# Antibody substitutions against an ABC-type Fe3+-hydroxamate transport system substrate-binding protein

Target, from Armatimonas (residues unprefixed): MISETLGAVAAAITAAWEPTAKKTAAQESRPRTLVLAAVNPPRTLGLWERELLIAAGATGLANPEAHDLTAAELTAFAPEVIVIVGEDTEGLTELEGWFALPAVTEHEVYLVEPAYISEVGEGLAEAARVLATILHPDIFTQMLPSFSVQLAPLELFTPPSPDDAESDG

Starting Fv (heavy chain H:, light chain L:, each numbered sequentially): VH: EVQLVESGGGLVQPGGSLRLSCAASGYTFGGYLINWVRQAPGKGLEWVGWIRKLGGQRTYAADFKRRFTFSLDTSKSTAYLQMNSLRAEDTAVYYCAKQTLLIPGGLGALDVWGQGTLVTVSS VL: DIQLTQSPSSLSASVGDRVTITCSASQDIDKYLNWYQQKPGKAPKVLIYFADNLESGVPSRFSGSGSGTDFTLTISSLQPEDFATYYCQQIYDYPFTFGQGTKVEIK

All structures here are modelled, and their binding effects are predicted rather than measured.

## The heavy-chain loops and CDR-L3

What happens on changing H:Leu101 to Phe in CDR-H3?

Prediction: Binding is essentially unchanged in the model, and the starting design remains the parent. Leucine rests on Pro137, whereas phenylalanine meets Tyr110. H:Pro104 gains Ser146, but H:Leu102 leaves Tyr110 and the light chain loses Met143, so gains and losses may cancel.

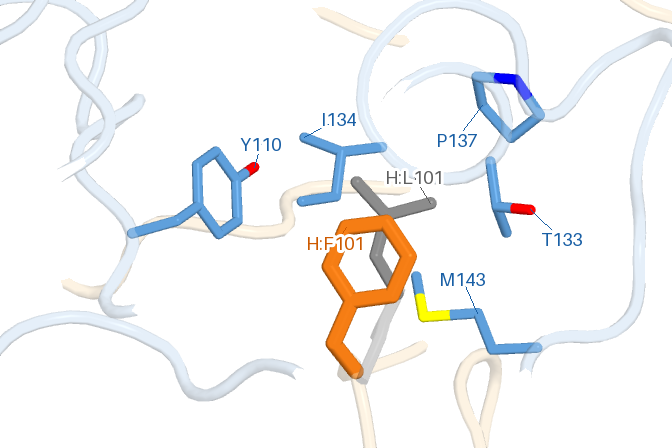
H:Leu101 to Phe, with the old side chain gray, the new one orange, and target residues including Tyr110 and Pro137 blue. These views use one predicted model apiece and draw its polar contacts as dashes; some don't hold up in repeat predictions, and the text doesn't count them.

How do H:Gly30 to Phe, H:Gly55 to Ser and L:Tyr94 to Trp fare together?

Prediction: The mutant underperforms the parent in silico. H:Phe30 only grazes Glu106, while H:Ser55 hydrogen-bonds to Ser29. L:Trp94 stays against Thr141, but its hydrogen bond moves from the backbone of Pro137 to that of Asp138. No substitution can be blamed individually.

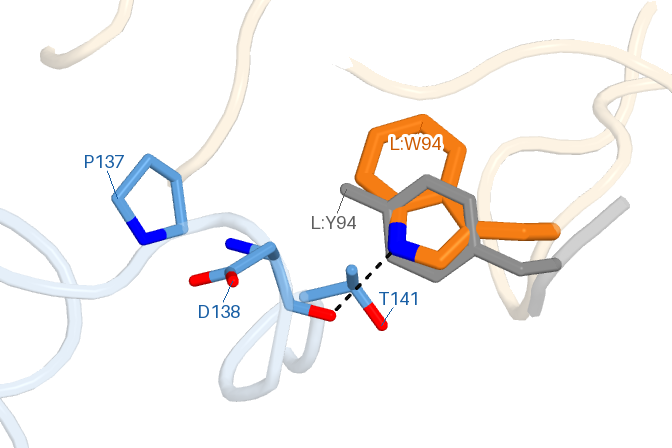
L:Tyr94 to Trp beside Pro137, Asp138 and Thr141.

What does H:Gln57 to Trp do in CDR-H2?

Prediction: It is predicted to destabilize the complex. Tryptophan keeps the hydrogen bond to the Leu135 backbone and adds packing against Gln27, Ser29 and His136, so the contacts do not explain the decline.

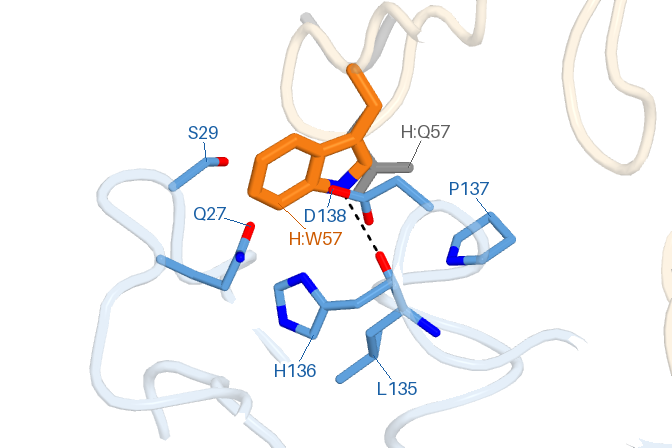
H:Gln57 to Trp with Gln27, Ser29, Leu135 and His136.

In the same loop, what follows from H:Arg52 to Tyr?

Prediction: The mutant is far less likely to bind, by the model. Arginine forms a salt bridge with Glu108, hydrogen-bonds to the backbones of Ile134 and Leu135, and lies against Pro137. The mutant cannot be placed reliably, plausibly because tyrosine lacks the charge and multiple hydrogen-bond donors this site favors.

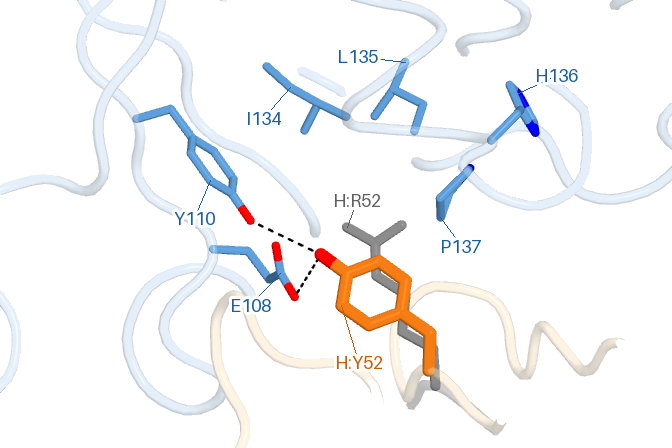
H:Arg52 to Tyr near Glu108, Ile134 and Leu135.

How does H:Gly55 to Tyr, also in CDR-H2, compare?

Prediction: Predicted binding is stronger, and this mutant becomes the parent. Glycine scarcely reaches Ser29, but tyrosine lies across Ser29, Pro31 and Glu80 and hydrogen-bonds to Glu80. Its ring probably covers unused loop surface while its hydroxyl suits the acid. Elsewhere, H:Leu101 gains Tyr110 and the light chain loses Met143.

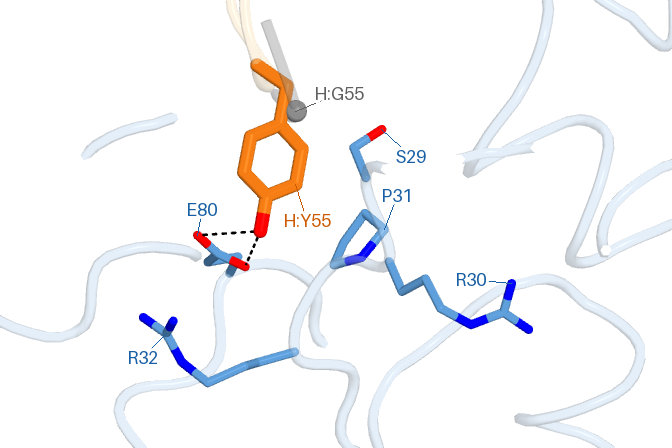
H:Gly55 to Tyr with Ser29, Pro31 and Glu80.

What if H:Gly30 to Tyr, H:Trp50 to Phe and H:Leu101 to Asn are combined?

Prediction: The mutant comes out behind the new parent in the prediction. H:Tyr30 settles against Glu106 and His107, and H:Phe50 retains Pro137 and Asp138. H:Asn101, however, gives up leucine's contacts with Tyr110, Ile134 and Pro137. A polar amide may suit that hydrophobic patch poorly, though its effect is not isolated.

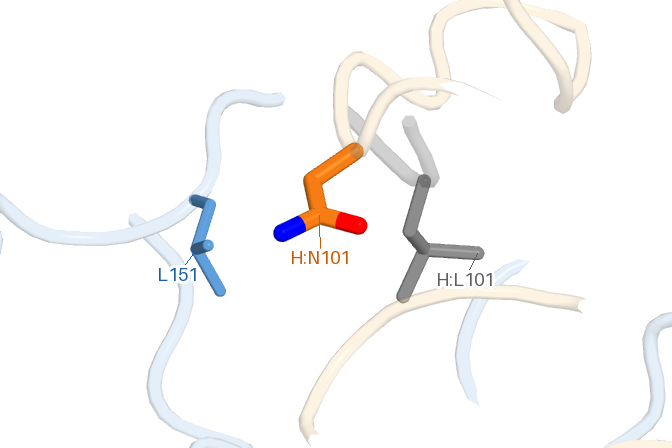
H:Leu101 to Asn with Leu151, the old binder superimposed on the new pose.

What is the effect of H:Arg52 to Lys?

Prediction: Predicted binding is weaker. Lysine preserves the Glu108 salt bridge but loses the Pro137 contact and the backbone hydrogen bonds to Ile134 and Leu135. Charge alone seems insufficient: arginine's flat guanidinium group can serve several acceptors at once.

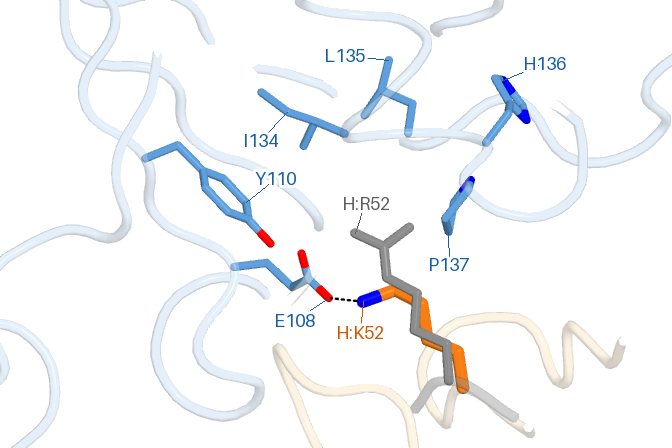
H:Arg52 to Lys beside Glu108, Ile134, Leu135 and Pro137.

## Around CDR-H3 and the light chain

What comes of H:Ile34 to Met, H:Gln99 to Gly and H:Pro104 to Thr?

Prediction: Together they are predicted to stabilize the complex, and all three pass into the parent. Positions H:34 and H:99 make no lasting target contact before or after. H:Thr104 meets Phe147, whereas proline met Pro145. Elsewhere, H:Gly31 gains a backbone hydrogen bond with Glu106, and L:Tyr32 trades Gln142 for Met143. Adding glycine and removing proline may let CDR-H3 settle differently, but the credit belongs to the group.

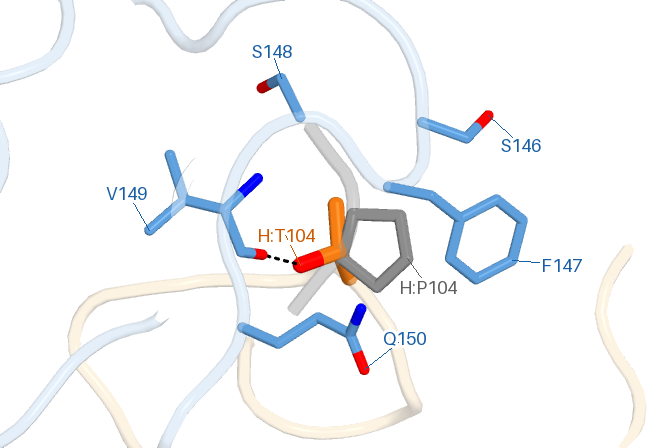
H:Pro104 to Thr near Ser146 and Phe147, the old binder superimposed on the new pose.

How does H:Leu101 to Phe behave in this background?

Prediction: It comes out about level in the prediction. Phenylalanine keeps Pro137 and exchanges Tyr110 for Thr133 and Ile134, while L:Asp93 loses its hydrogen bond to Thr141. The patch apparently accepts either hydrophobic side chain, and leucine stays.

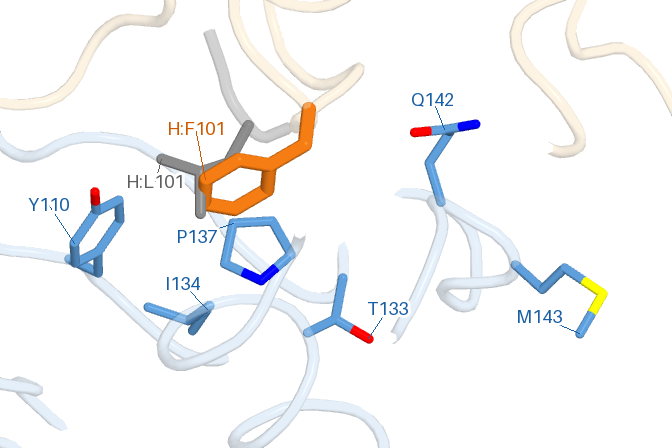
H:Leu101 to Phe with Tyr110, Thr133, Ile134 and Pro137.

What about L:Ile91 to Gly in CDR-L3?

Prediction: Predicted binding hardly changes, so the parent stands. Neither residue engages the target steadily, which may explain the tolerance, although H:Leu101 loses Tyr110.

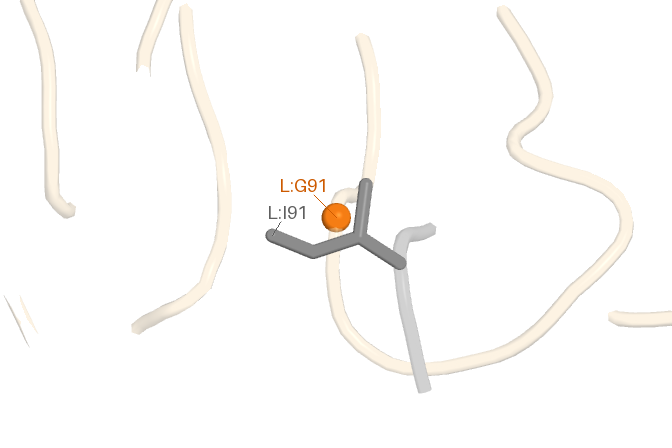
L:Ile91 to Gly, with no target residue near enough to draw.

What does L:Tyr32 to Ala do in CDR-L1?

Prediction: The mutant roughly matches the parent in silico and is not kept. Tyrosine touches Met143 and hydrogen-bonds to the Leu144 backbone. Alanine does neither, suggesting that these contacts contribute little overall.

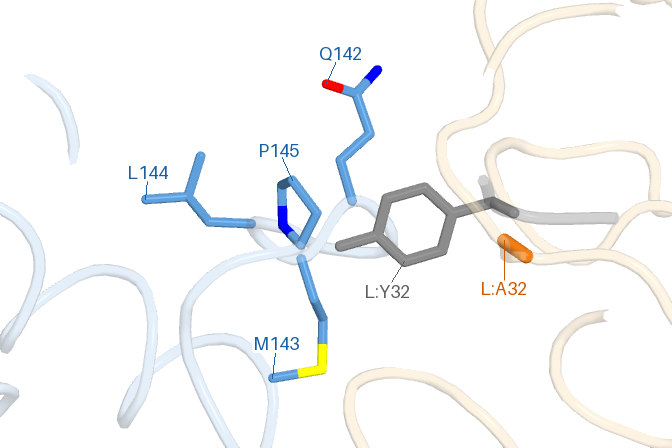
L:Tyr32 to Ala beside Met143 and Leu144.

## CDR-H1, CDR-H2 and the surrounding loops

How does H:Gln57 to Tyr fare?

Prediction: It falls far behind in the prediction. Tyrosine keeps the bond to the Leu135 backbone, adds one to His136, and lies against Pro137 instead of Asp138. The contacts do not account for so large a drop, but the result with tryptophan also suggests that aromatic bulk fits poorly here.

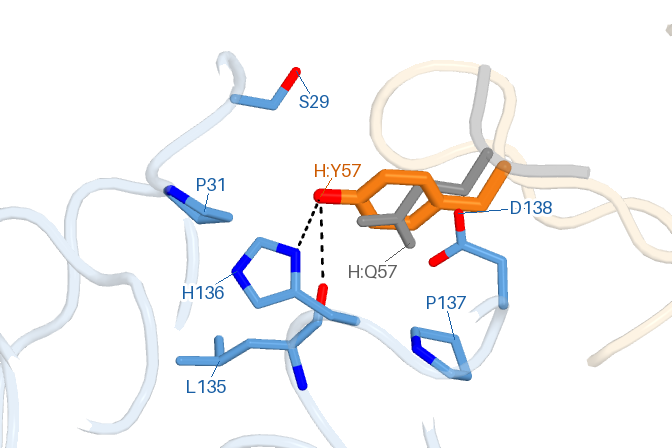
H:Gln57 to Tyr with Leu135, His136, Pro137 and Asp138.

What follows from H:Gly31 to Leu in CDR-H1?

Prediction: It is predicted to destabilize the complex greatly. Glycine's backbone hydrogen-bonds with Glu106 and Glu108, and leucine replaces those bonds with packing against His107. The added side chain probably prevents the close approach that the backbone needs.

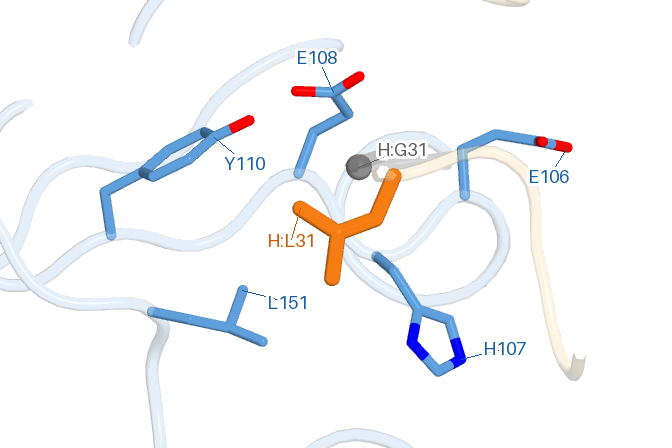
H:Gly31 to Leu near Glu106, His107 and Glu108.

What results from H:Gly108 to Arg, L:Asn53 to Tyr and L:Ile91 to Gly?

Prediction: By the model, the mutant is about as likely to bind as the parent, which stays. Positions H:108 and L:91 still lack stable target contacts. L:Tyr53 brushes Phe147 and L:Phe50 gains packing there, apparently with little net effect.

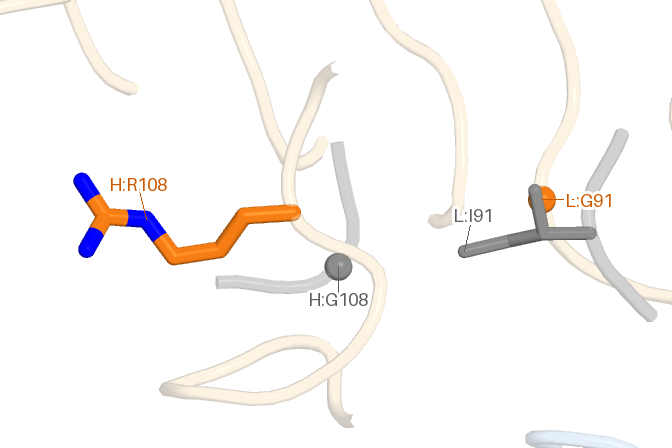
H:Gly108 to Arg and L:Ile91 to Gly, with no target residue near enough to draw.

How do H:Gly30 to Glu, H:Tyr32 to Trp and H:Leu54 to Tyr perform together?

Prediction: They underperform by a wide margin in silico. H:Glu30 reaches His107, and H:Tyr54 trades Pro31 for Glu80, Val81, Glu106 and Glu108. Meanwhile H:Trp32 loses Leu151, and the hydrogen bonds linking H:Gly31 with Glu106 and H:Arg52 with Ile134 disappear. The combined bulk may displace these anchors, and the acidic surface may repel glutamate.

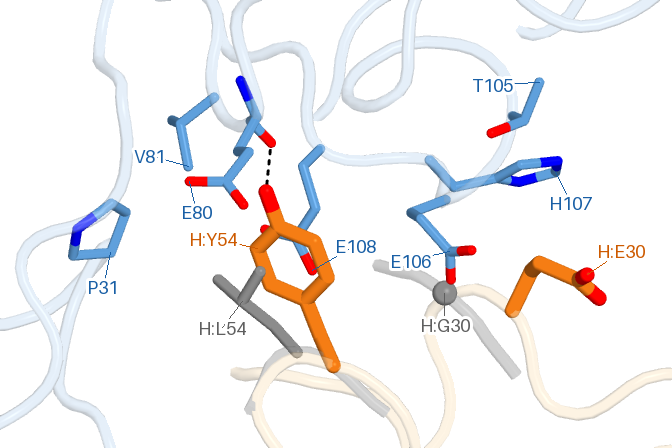
H:Leu54 to Tyr and H:Gly30 to Glu with Pro31, Glu80, Glu106 and His107.

What happens with H:Gly30 to Glu, H:Arg52 to Ser and L:Asn53 to Lys?

Prediction: Predicted binding is much weaker, and no dependable pose emerges. In the parent, H:Gly30 only skims the target and L:Asn53 has no steady contact. Serine cannot reproduce arginine's salt bridge to Glu108, a likely contributor that cannot be separated from the other substitutions.

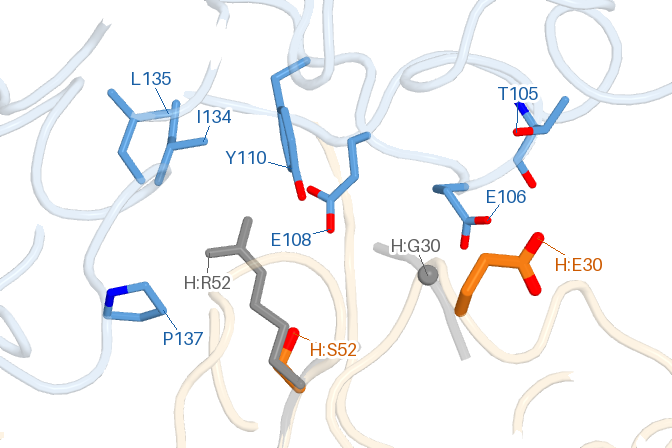
H:Arg52 to Ser and H:Gly30 to Glu near Glu106, Glu108 and Ile134, the mutant overlaid on the parent's pose.

What do H:Tyr32 to Glu, H:Arg52 to Ile and L:Lys31 to Asp produce?

Prediction: The model finds this mutant far less likely to bind and cannot position it with confidence. In the parent, H:Tyr32 touches Leu151, H:Arg52 pairs with Glu108, and L:Lys31 has no regular target partner. Each substitution makes the binder more negative, probably a poor match for this acidic site.

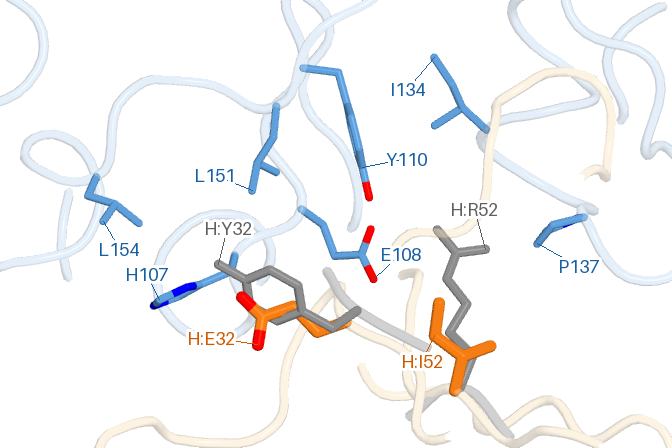
H:Arg52 to Ile and H:Tyr32 to Glu near Glu108 and Leu151, the mutant overlaid on the parent's pose.

## The whole interface

The best design carries H:Ile34 to Met, H:Gly55 to Tyr, H:Gln99 to Gly and H:Pro104 to Thr, and it outperforms the start in silico.

Its sequence: VH: EVQLVESGGGLVQPGGSLRLSCAASGYTFGGYLMNWVRQAPGKGLEWVGWIRKLYGQRTYAADFKRRFTFSLDTSKSTAYLQMNSLRAEDTAVYYCAKGTLLITGGLGALDVWGQGTLVTVSS VL: DIQLTQSPSSLSASVGDRVTITCSASQDIDKYLNWYQQKPGKAPKVLIYFADNLESGVPSRFSGSGSGTDFTLTISSLQPEDFATYYCQQIYDYPFTFGQGTKVEIK

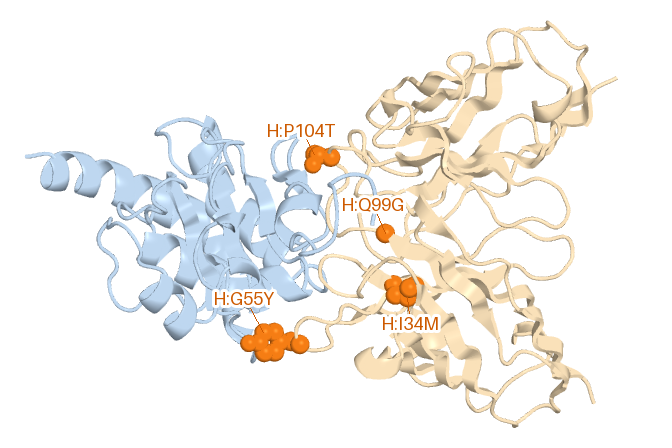
The final complex, with the target pale blue, the binder pale orange and side chains that differ from the start as orange spheres.

The predictions favor arginine at H:52, joining Glu108 to the Ile134 backbone, and glycine at H:31, whose backbone approaches Glu106 and Glu108. Tyrosine at H:55 extends the interface over Ser29, Pro31 and Glu80, while glutamine suits H:57 beside Leu135. Position H:101 accepts hydrophobic leucine or phenylalanine, and H:Met34, H:Gly99 and H:Thr104 are favored as a set. The side chains at L:32 and L:91 appear to matter little.

The predictions argue against replacing H:Arg52, even with lysine, adding bulk at H:31, or placing large aromatics at H:57. Less certainly, they also disfavor a polar residue at H:101 and acidic residues in CDR-H1.